Mutating a minibinder against phospholipase A2

The target is phospholipase A2 from Neognathae.

Target sequence: MKFLTLLFLLSVGAASADVSPRAMWLFRKLIKCTLPDSHPLLDFNGYGCYCGLGGSGTPVDELDRCCQVHDNCYEQAKKLDSCRFLLDNPYTKSYKYSCSNGEITCSSKNDECSAFICNCDRTAAMCFANTPYNPENKYLDKKKYCQ

Starting minibinder sequence: NELKEKIKELLKKLFKLLGITDDEEAYRFVQVVYEEAEFDDGGITEEVLKDLIEFLKELIEILER

A model of the two together, with the target as the first chain:
């Protein structure tokens, strides 16, 4: 029952995106830890070839490469025994973290799957904070530039 | 309180955009967010509620494009 709503949101809510609102909520909180003035959904969703929905082609800049690495990190999480169950899908798994002075700490209370996912998100949030944002790469024509 | 009522308003709008018409499904989504806030050891604070409102507004804006 609870998972029907999450699956529905994944298929419909992101308007062709495979990202659940739960994963977006948590990742958004980590990005705001490192970039407190940002609007993570508005700023990064649809950036380049890899930020937001899926991804293909060659990343168009360093920020897009942060997103590619994050996508790959999630693919690696699916290969962990602790993350291979449907219920442990990285896009729906919660984790514990703290934010202090713009620094993210993934809690030692996390199980293996949650710790891995937390570190995927933490690495991306730090990458975003240390990488230039190029507005011309927002909402690229992916058919043209992401082949 | 006032923040929770705003959240209910935003969730109704979001679920309309998503085509979710079942109140039980809306309730389960809220439970997921509530479980995240409880897990943070701070519970559901005013700061968490304000941040959730901002998240919902951003998501609605993306979907309305």
């Amino acid at each position: 029952m609870k998972f029907l709503t999450l699956l529905f949101l994944l298929s419909v809510g992101a308007a062709s995106a495979d990202v659940s609102p739960r994963a977006m909520w948590l990742f958004r909180k980590l990005i705001k830890c490192t970039l407190p003035d940002s609007h993570p959904l508005l700023d990064f969703n649809g950036y380049g070839c890899y930020c937001g929905l899926g991804g293909s082609g060659t990343p168009v800049d360093e920020l897009d490469r942060c997103c590619q690495v994050h996508d790959n990190c999630y693919e690696q999480a699916k290969k962990l025994d602790s993350c291979r169950f449907l219920l442990d899908n990285p896009y729906t798994k919660s984790y514990k973290y703290s934010c202090s002075n713009g620094e993210i700490t993934c809690s030692s209370k996390n199980d293996e799957c949650s710790a891995f996912i937390c570190n995927c998100d933490r690495t991306a949030a730090m990458c975003f904070a240390n990488t230039p944002y190029n507005p011309e790469n927002k909402y690229l024509d992916k058919k043209k530039y992401c082949q | 309180n006032e923040l929770k009522e705003k959240i209910k308003e935003l969730l109704k709008k979001l679920f309309k955009l998503l085509g979710i018409t079942d109140d039980e499904e809306a309730y389960r989504f809220v439970q997921v967010v509530y479980e995240e806030a409880e897990f943070d050891d701070g519970g559901i604070t005013e700061e968490v509620l304000k941040d959730l409102i901002e998240f919902l507004k951003e998501l609605i804006e993306i979907l309305e494009r």

All structures and binding changes here are computed predictions, not measurements.

We begin with the binder mutant V32L/E54S, whose predicted binding is weaker than that of the starting design, our parent sequence. Val32 in helix 2 gains a carbon, and Glu54 in helix 3 loses its charge. Neither design can be placed reliably on the target, so no contact explains the loss.

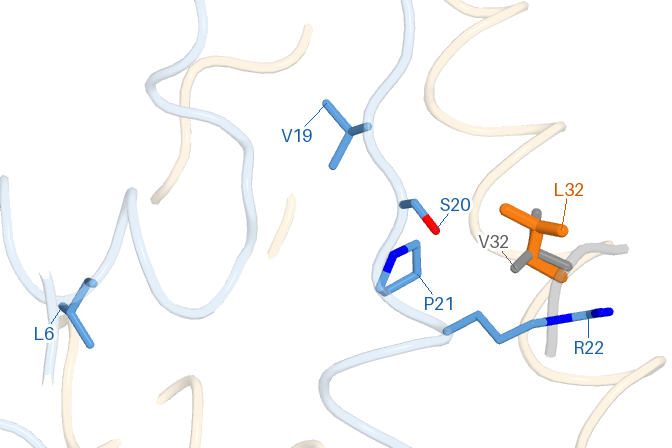
V32L is shown near target Pro21 and Arg22, with the old side chain gray, the new one orange and target residues blue. The close-ups each come from a single predicted structure, whose polar contacts are dashed; some don't hold up in repeat predictions, and the text doesn't count them.

For I20T/L63W, the prediction is that binding holds. The new Thr20, in a loop, makes no consistent contact, while the large ring of Trp63 in helix 3 rests against target Leu6. That hydrophobic contact comes with no net gain, and the parent sequence stays.

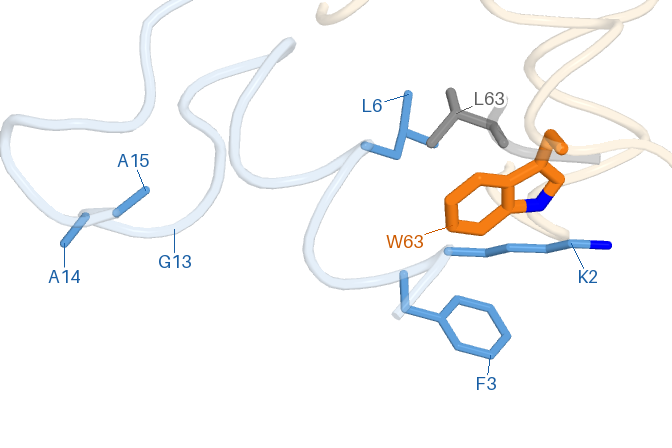
L63W is shown with target Lys2, Phe3 and Leu6.

The F29L/F39L/E54T/F55L mutant is expected to bind more weakly than the parent sequence. Three aromatic residues across helices 2 and 3 become leucines, and an acid becomes threonine. Lost aromatic surface may matter, but without a reliable model of the complex we cannot single out a cause.

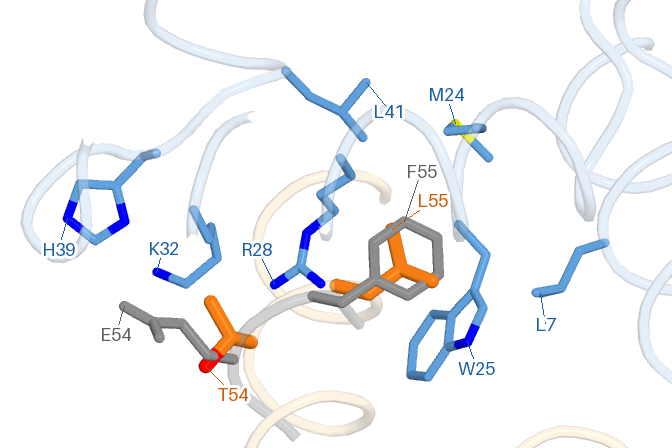
F55L and E54T are shown with target Met24, Trp25, Arg28 and Leu41.

Next comes E61T, whose computed binding is on par with that of the parent sequence. Thr61 in helix 3 lies against target Leu42. The negative charge at this binder position seems dispensable, but removing it brings no advantage, so Glu61 stays.

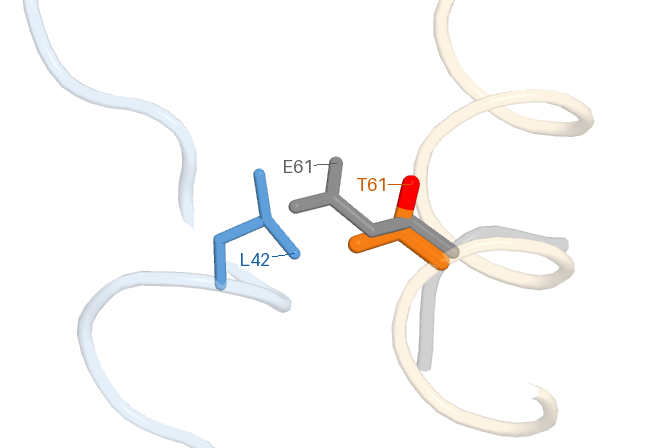
E61T is shown beside target Leu42.

With E58R, predicted binding worsens. The mutation reverses a charge on helix 3. The binder's placement is uncertain before and after, so we can only infer that an acid suits this position better than a long, positive side chain.

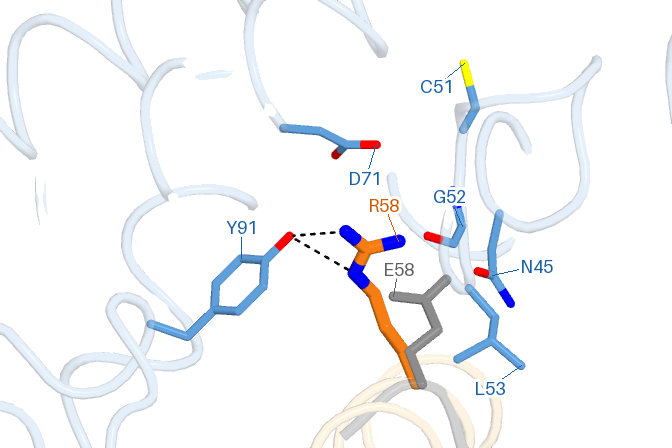
E58R is shown near target Asn45, Leu53 and Asp71, with the old binder laid onto the new pose.

The F39G/F55K mutant is predicted to bind less well than the parent sequence. Glycine removes a side chain from helix 2 and tends to loosen helices, while lysine replaces a hydrophobic ring on helix 3 with a charge. Either could hurt, and there are no dependable contacts to decide between them.

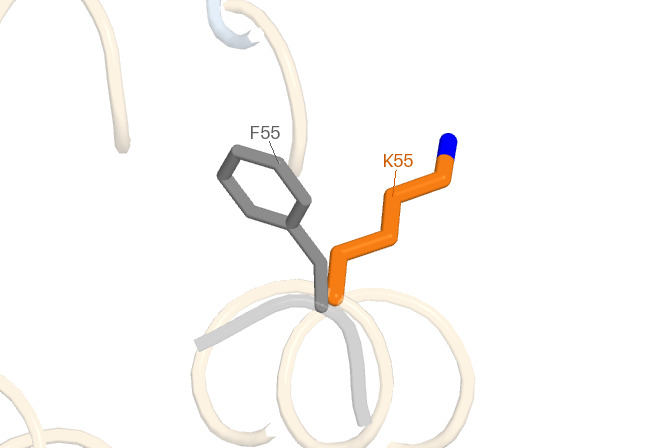
F55K is shown with the old binder laid onto the new pose and no target residue close enough to draw.

Now consider F55A alone, whose modelled binding is weaker than that of the parent sequence. The complex remains poorly defined. Alanine is comfortable in a helix, however, so the missing bulk of the Phe55 ring is a likelier cause than a disturbed backbone.

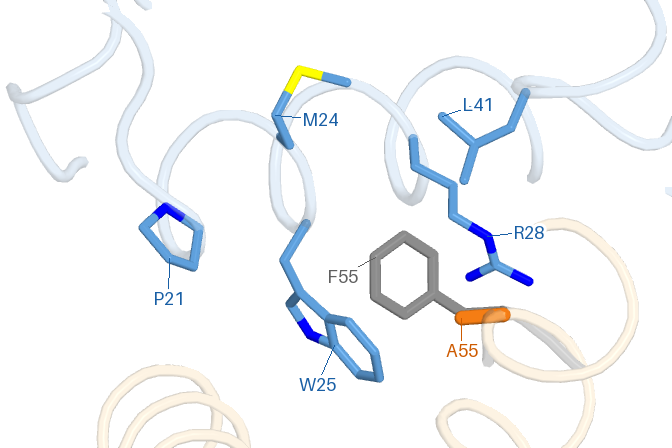
F55A is shown with target Met24, Trp25, Arg28 and Leu41.

For I20M/F29M/E36Q/I62K, computed binding declines. Methionines enter the loop and helix 2, Glu36 in helix 2 loses its charge, and the hydrophobic Ile62 in helix 3 gives way to lysine. No trustworthy placement emerges to explain the result, and the starting design remains the parent sequence.

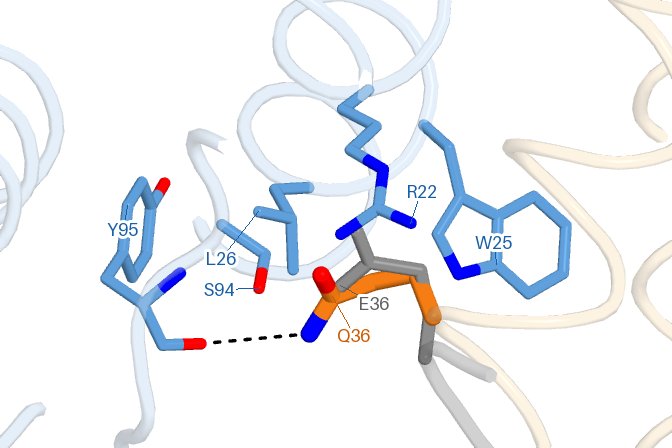
E36Q is shown with target Arg22, Trp25, Leu26 and Ser94.

The L52V mutant is expected to bind more strongly than the parent sequence. The binder now takes a defined position, with Val52 in helix 3 against target Trp25. A shorter hydrophobic side chain may let the helix settle beside that indole ring, although we have no reliable Leu52 contacts for comparison. This mutant becomes the parent sequence.

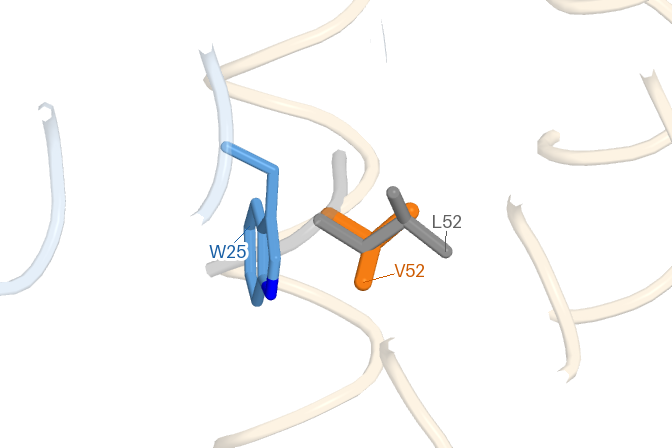
L52V is shown beside target Trp25.

We turn to T21I/F29W/D40Q/V52F, whose predicted binding is stronger than that of the parent sequence. Binder residue 21, in a loop, has no lasting contact in either form. In helix 2, Phe29 touches target Pro21, Arg22 and Trp25, whereas Trp29 meets target Pro21 and Met24. Asp40 only grazes target Tyr97, but the longer Gln40 lies against it and hydrogen bonds to its backbone. Phe52 keeps the contact with target Trp25, now offering an aromatic ring.

The binder also shifts. Its Glu35 and Glu36 gain salt bridges to target Arg22, its own Arg28 leaves that like-charged residue, and its Val32 loses contact with target Leu26. Better charge pairing plausibly contributes, but no single mutation can take the credit. All four are carried forward.

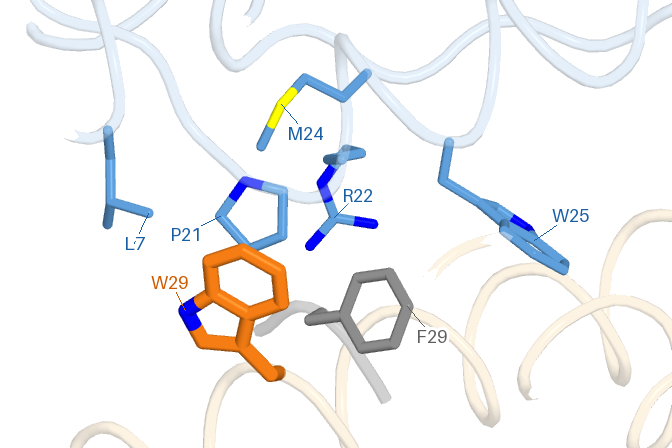
F29W is shown with target Pro21, Arg22, Met24 and Trp25.

With E54Y, modelled binding worsens sharply. Glu54 in helix 3 only brushes target Arg28, yet the tyrosine mutant no longer docks in a dependable way. So slight a contact hardly explains the loss, though the acid may help through longer-range attraction, or the ring may be hard to accommodate.

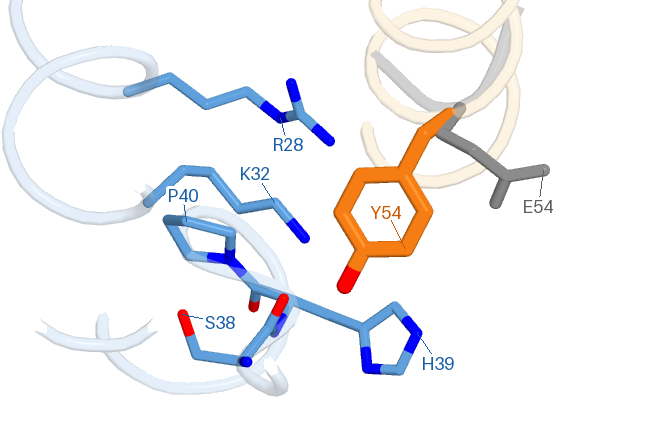
E54Y is laid onto the earlier design's pose, near target Arg28, Lys32 and His39.

The D51E mutant is predicted to bind more tightly than the parent sequence. Asp51 in helix 3 touches target Trp25 and forms salt bridges with target Arg28 and Lys29. Glu51, one methylene longer, keeps only the Trp25 contact in this model. The contacts therefore do not explain the gain, a reminder that tallying salt bridges can mislead. D51E joins the parent sequence.

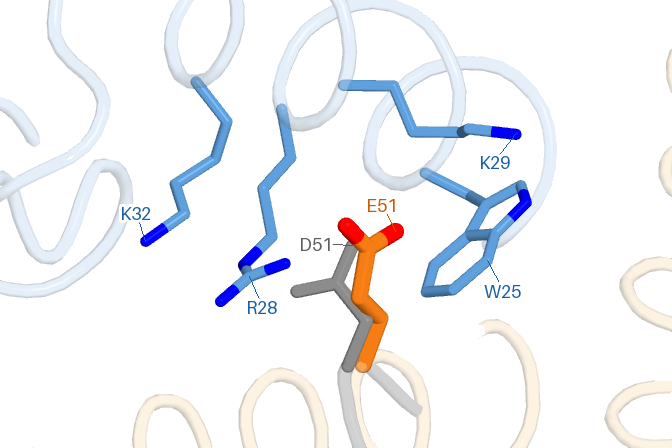
D51E is shown with target Trp25, Arg28 and Lys29.

Next is F55Y/E58D, whose computed binding is far weaker than that of the parent sequence. Phe55 nestles among target Met24, Trp25, Arg28 and Leu41. Tyr55 keeps these contacts and adds a hydrogen bond to the backbone of target Pro21. Glu58 touches target His39, Leu41 and Leu42, forms a salt bridge with target Arg28 and hydrogen bonds to the Leu41 backbone. Asp58 still touches both leucines and hydrogen bonds to His39, but loses the salt bridge and the backbone bond. The shorter acid probably lacks reach, although placing a hydroxyl in a largely hydrophobic patch may also be costly.

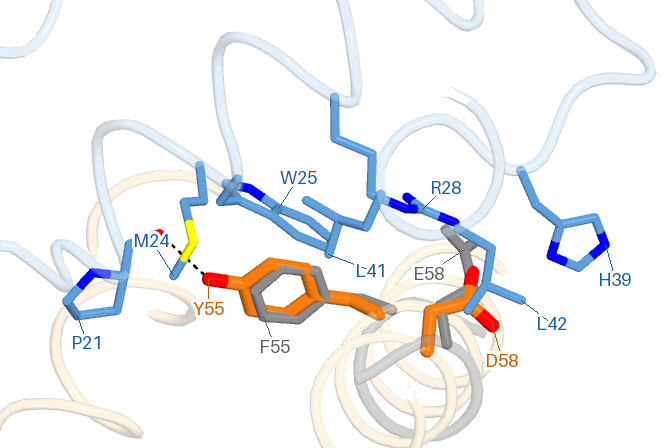
F55Y and E58D are shown with target Pro21, Trp25, Arg28, His39 and Leu41.

For L18I/F52I/F55R/I62V, predicted binding falls steeply. In the parent sequence, Leu18 in helix 1 touches target Leu6 and Leu9, Ile62 meets target Leu41, Leu42 and Asn45, and both phenylalanines lie against target Trp25. The mutant has no well-defined placement. Losing both rings and bringing a positive charge toward target Arg28 is a plausible cause, though the milder mutations may contribute.

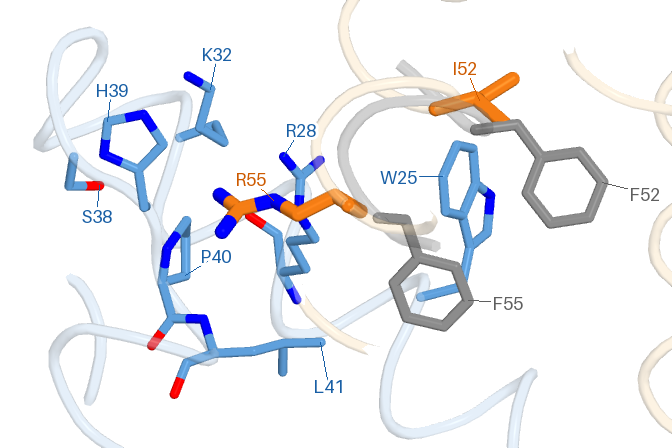
F55R and F52I are laid onto the earlier design's pose, near target Trp25, Arg28 and Leu41.

The V33I/E58R mutant is expected to bind far more weakly than the parent sequence. Val33 in helix 2 sits against target Trp25, and Glu58 pairs with target Arg28. After mutation, the binder's position becomes uncertain. Isoleucine might crowd the tryptophan, while repulsion between the two arginines would fit the earlier result for E58R alone.

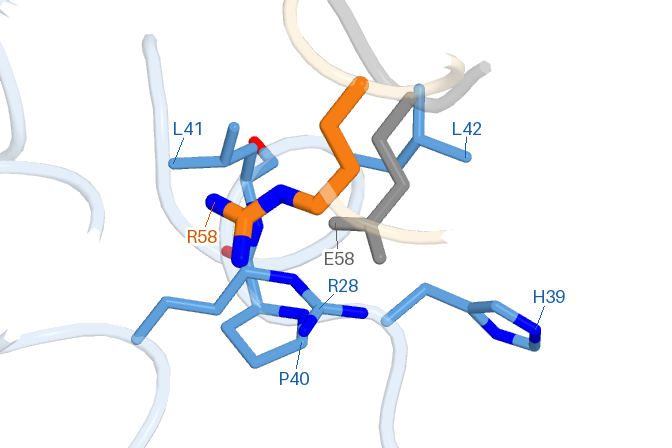
E58R is laid onto the earlier design's pose, near target Arg28, His39, Leu41 and Leu42.

Now take V32W/E35Q/F52V/E58Y, whose modelled binding is much weaker than that of the parent sequence. The mutations remove the acids that pair with target Arg22 and Arg28, put a bulky ring where Val32 meets target Pro21 and Arg22, and shrink a partner of target Trp25. No reliable complex results. Since Val52 is favorable in an earlier background, suspicion falls more on the lost charges or the added bulk.

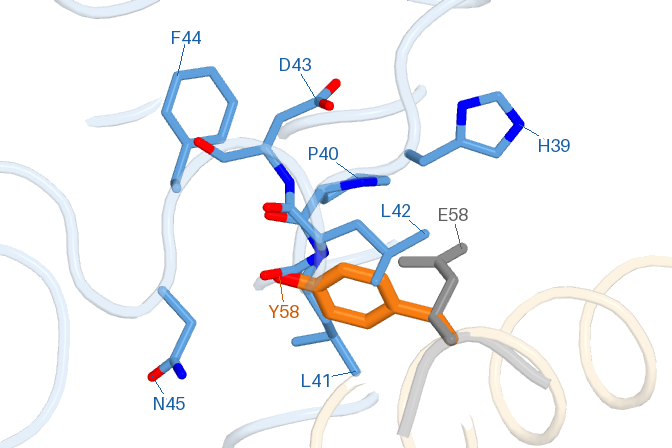
E58Y is laid onto the earlier design's pose, near target His39, Leu41, Leu42 and Asn45.

With V32Q/R65Q, predicted binding improves. Gln32 keeps the contacts of Val32 with target Pro21 and Arg22, and neighboring binder Val33 gains a contact with that proline. At the binder's tail, Arg65 lies against target Tyr139 and hydrogen bonds to it, whereas Gln65 only skims target Leu42 and Tyr139. A polar side chain may suit the surroundings of target Arg22, but the two effects cannot be separated. Both mutations enter the parent sequence.

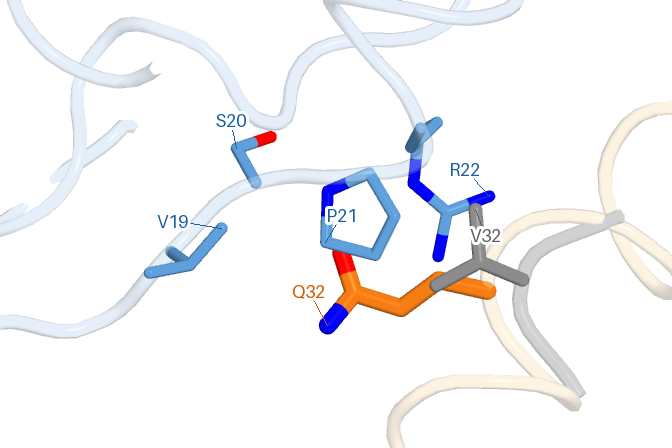
V32Q is shown with target Ser20, Pro21 and Arg22.

The L18P/E36D/E51R/F55I mutant is predicted to bind far less well than the parent sequence. Leu18 now has no steady partner on the target, but proline can break helix 1. Aspartate shortens Glu36, which forms a salt bridge with target Arg22 and a hydrogen bond with target Ser94. Arginine reverses the charge of Glu51, which in this parent sequence pairs with target Lys29, and isoleucine removes the Phe55 ring. The mutant cannot be placed reliably, and any of these changes could be responsible.

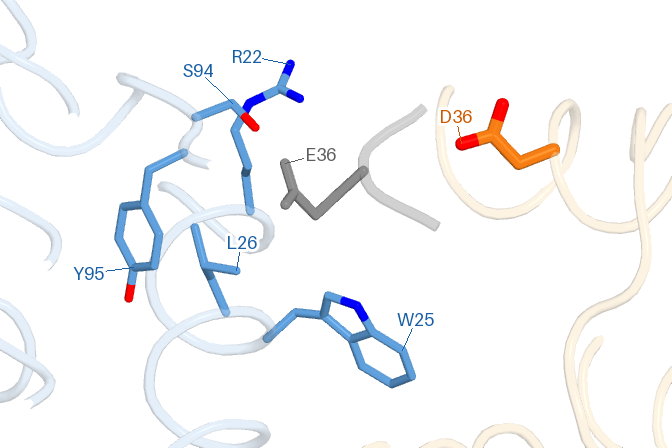
E36D is laid onto the earlier design's pose, near target Arg22, Trp25, Leu26 and Ser94.

Consider W29M/E35D/E36Y/F55L, whose computed binding is far weaker than that of the parent sequence. It removes the ring resting on target Pro21 and the ring amid target Met24, Trp25, Arg28 and Leu41. Of the two acids holding target Arg22, one is shortened and the other replaced by tyrosine. The complex becomes ill defined, plausibly because packing and charge pairing suffer together.

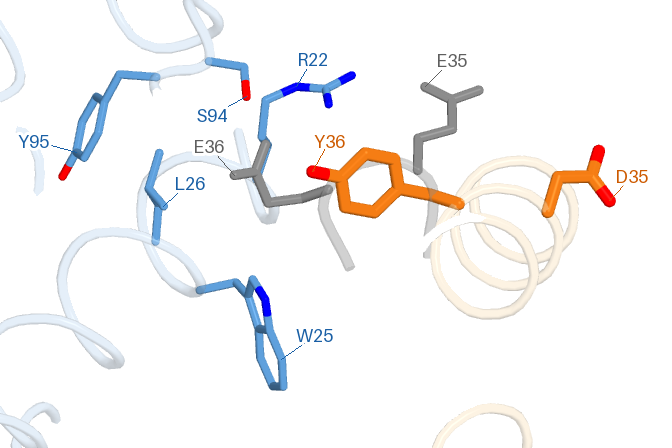
E36Y and E35D are laid onto the earlier design's pose, near target Arg22, Trp25 and Ser94.

The best design overall is the parent sequence established by V32Q/R65Q, which differs from the start by T21I/F29W/V32Q/D40Q/D51E/L52F/R65Q. Its predicted binding is far stronger than that of the starting design, and its interface is modelled with confidence.

Final sequence: NELKEKIKELLKKLFKLLGIIDDEEAYRWVQQVYEEAEFQDGGITEEVLKEFIEFLKELIEILEQ

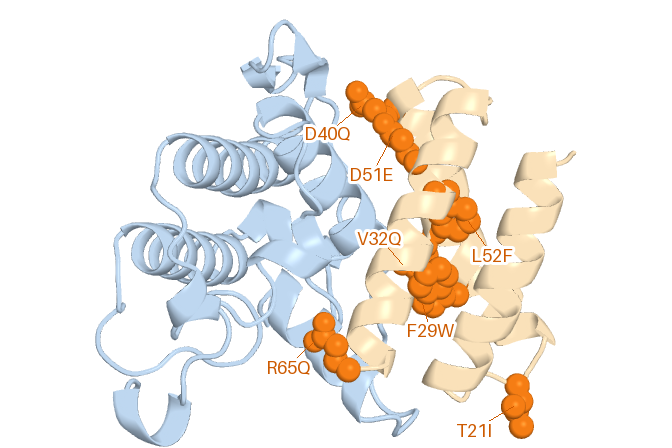
The final complex is shown with the target pale blue, the binder pale orange and the side chains that differ from the start as orange spheres.

The predictions favor a binder whose helices 2 and 3 present a hydrophobic center to target Trp25 and its neighbors. Binder Val33, Phe52 and Phe55 gather around that ring. Trp29 covers target Pro21, while Leu59 and Ile62 extend the surface across target Met24, Leu41 and Leu42. Binder position 52 accommodates valine or phenylalanine. Position 55 appears to want phenylalanine, since every mutant replacing it fares worse, although only alanine is tested alone.

Around this center, the predictions favor acids facing the target's positive charges. Binder Glu35 and Glu36 pair with target Arg22, Glu58 with target Arg28, and Asp41 and Glu51 with target Lys29. Glutamate is preferred over aspartate at binder position 51, and perhaps at 35, 36 and 58, where the evidence comes from combined mutations. Glutamine fits at position 32, beside target Pro21 and Arg22, and at position 40, where it reaches the backbone of target Tyr97, though neither is tested alone. The changes to avoid, by these predictions, are replacing binder Phe55, putting tyrosine at position 54, and shortening, neutralizing or reversing the glutamates that reach the target's arginines.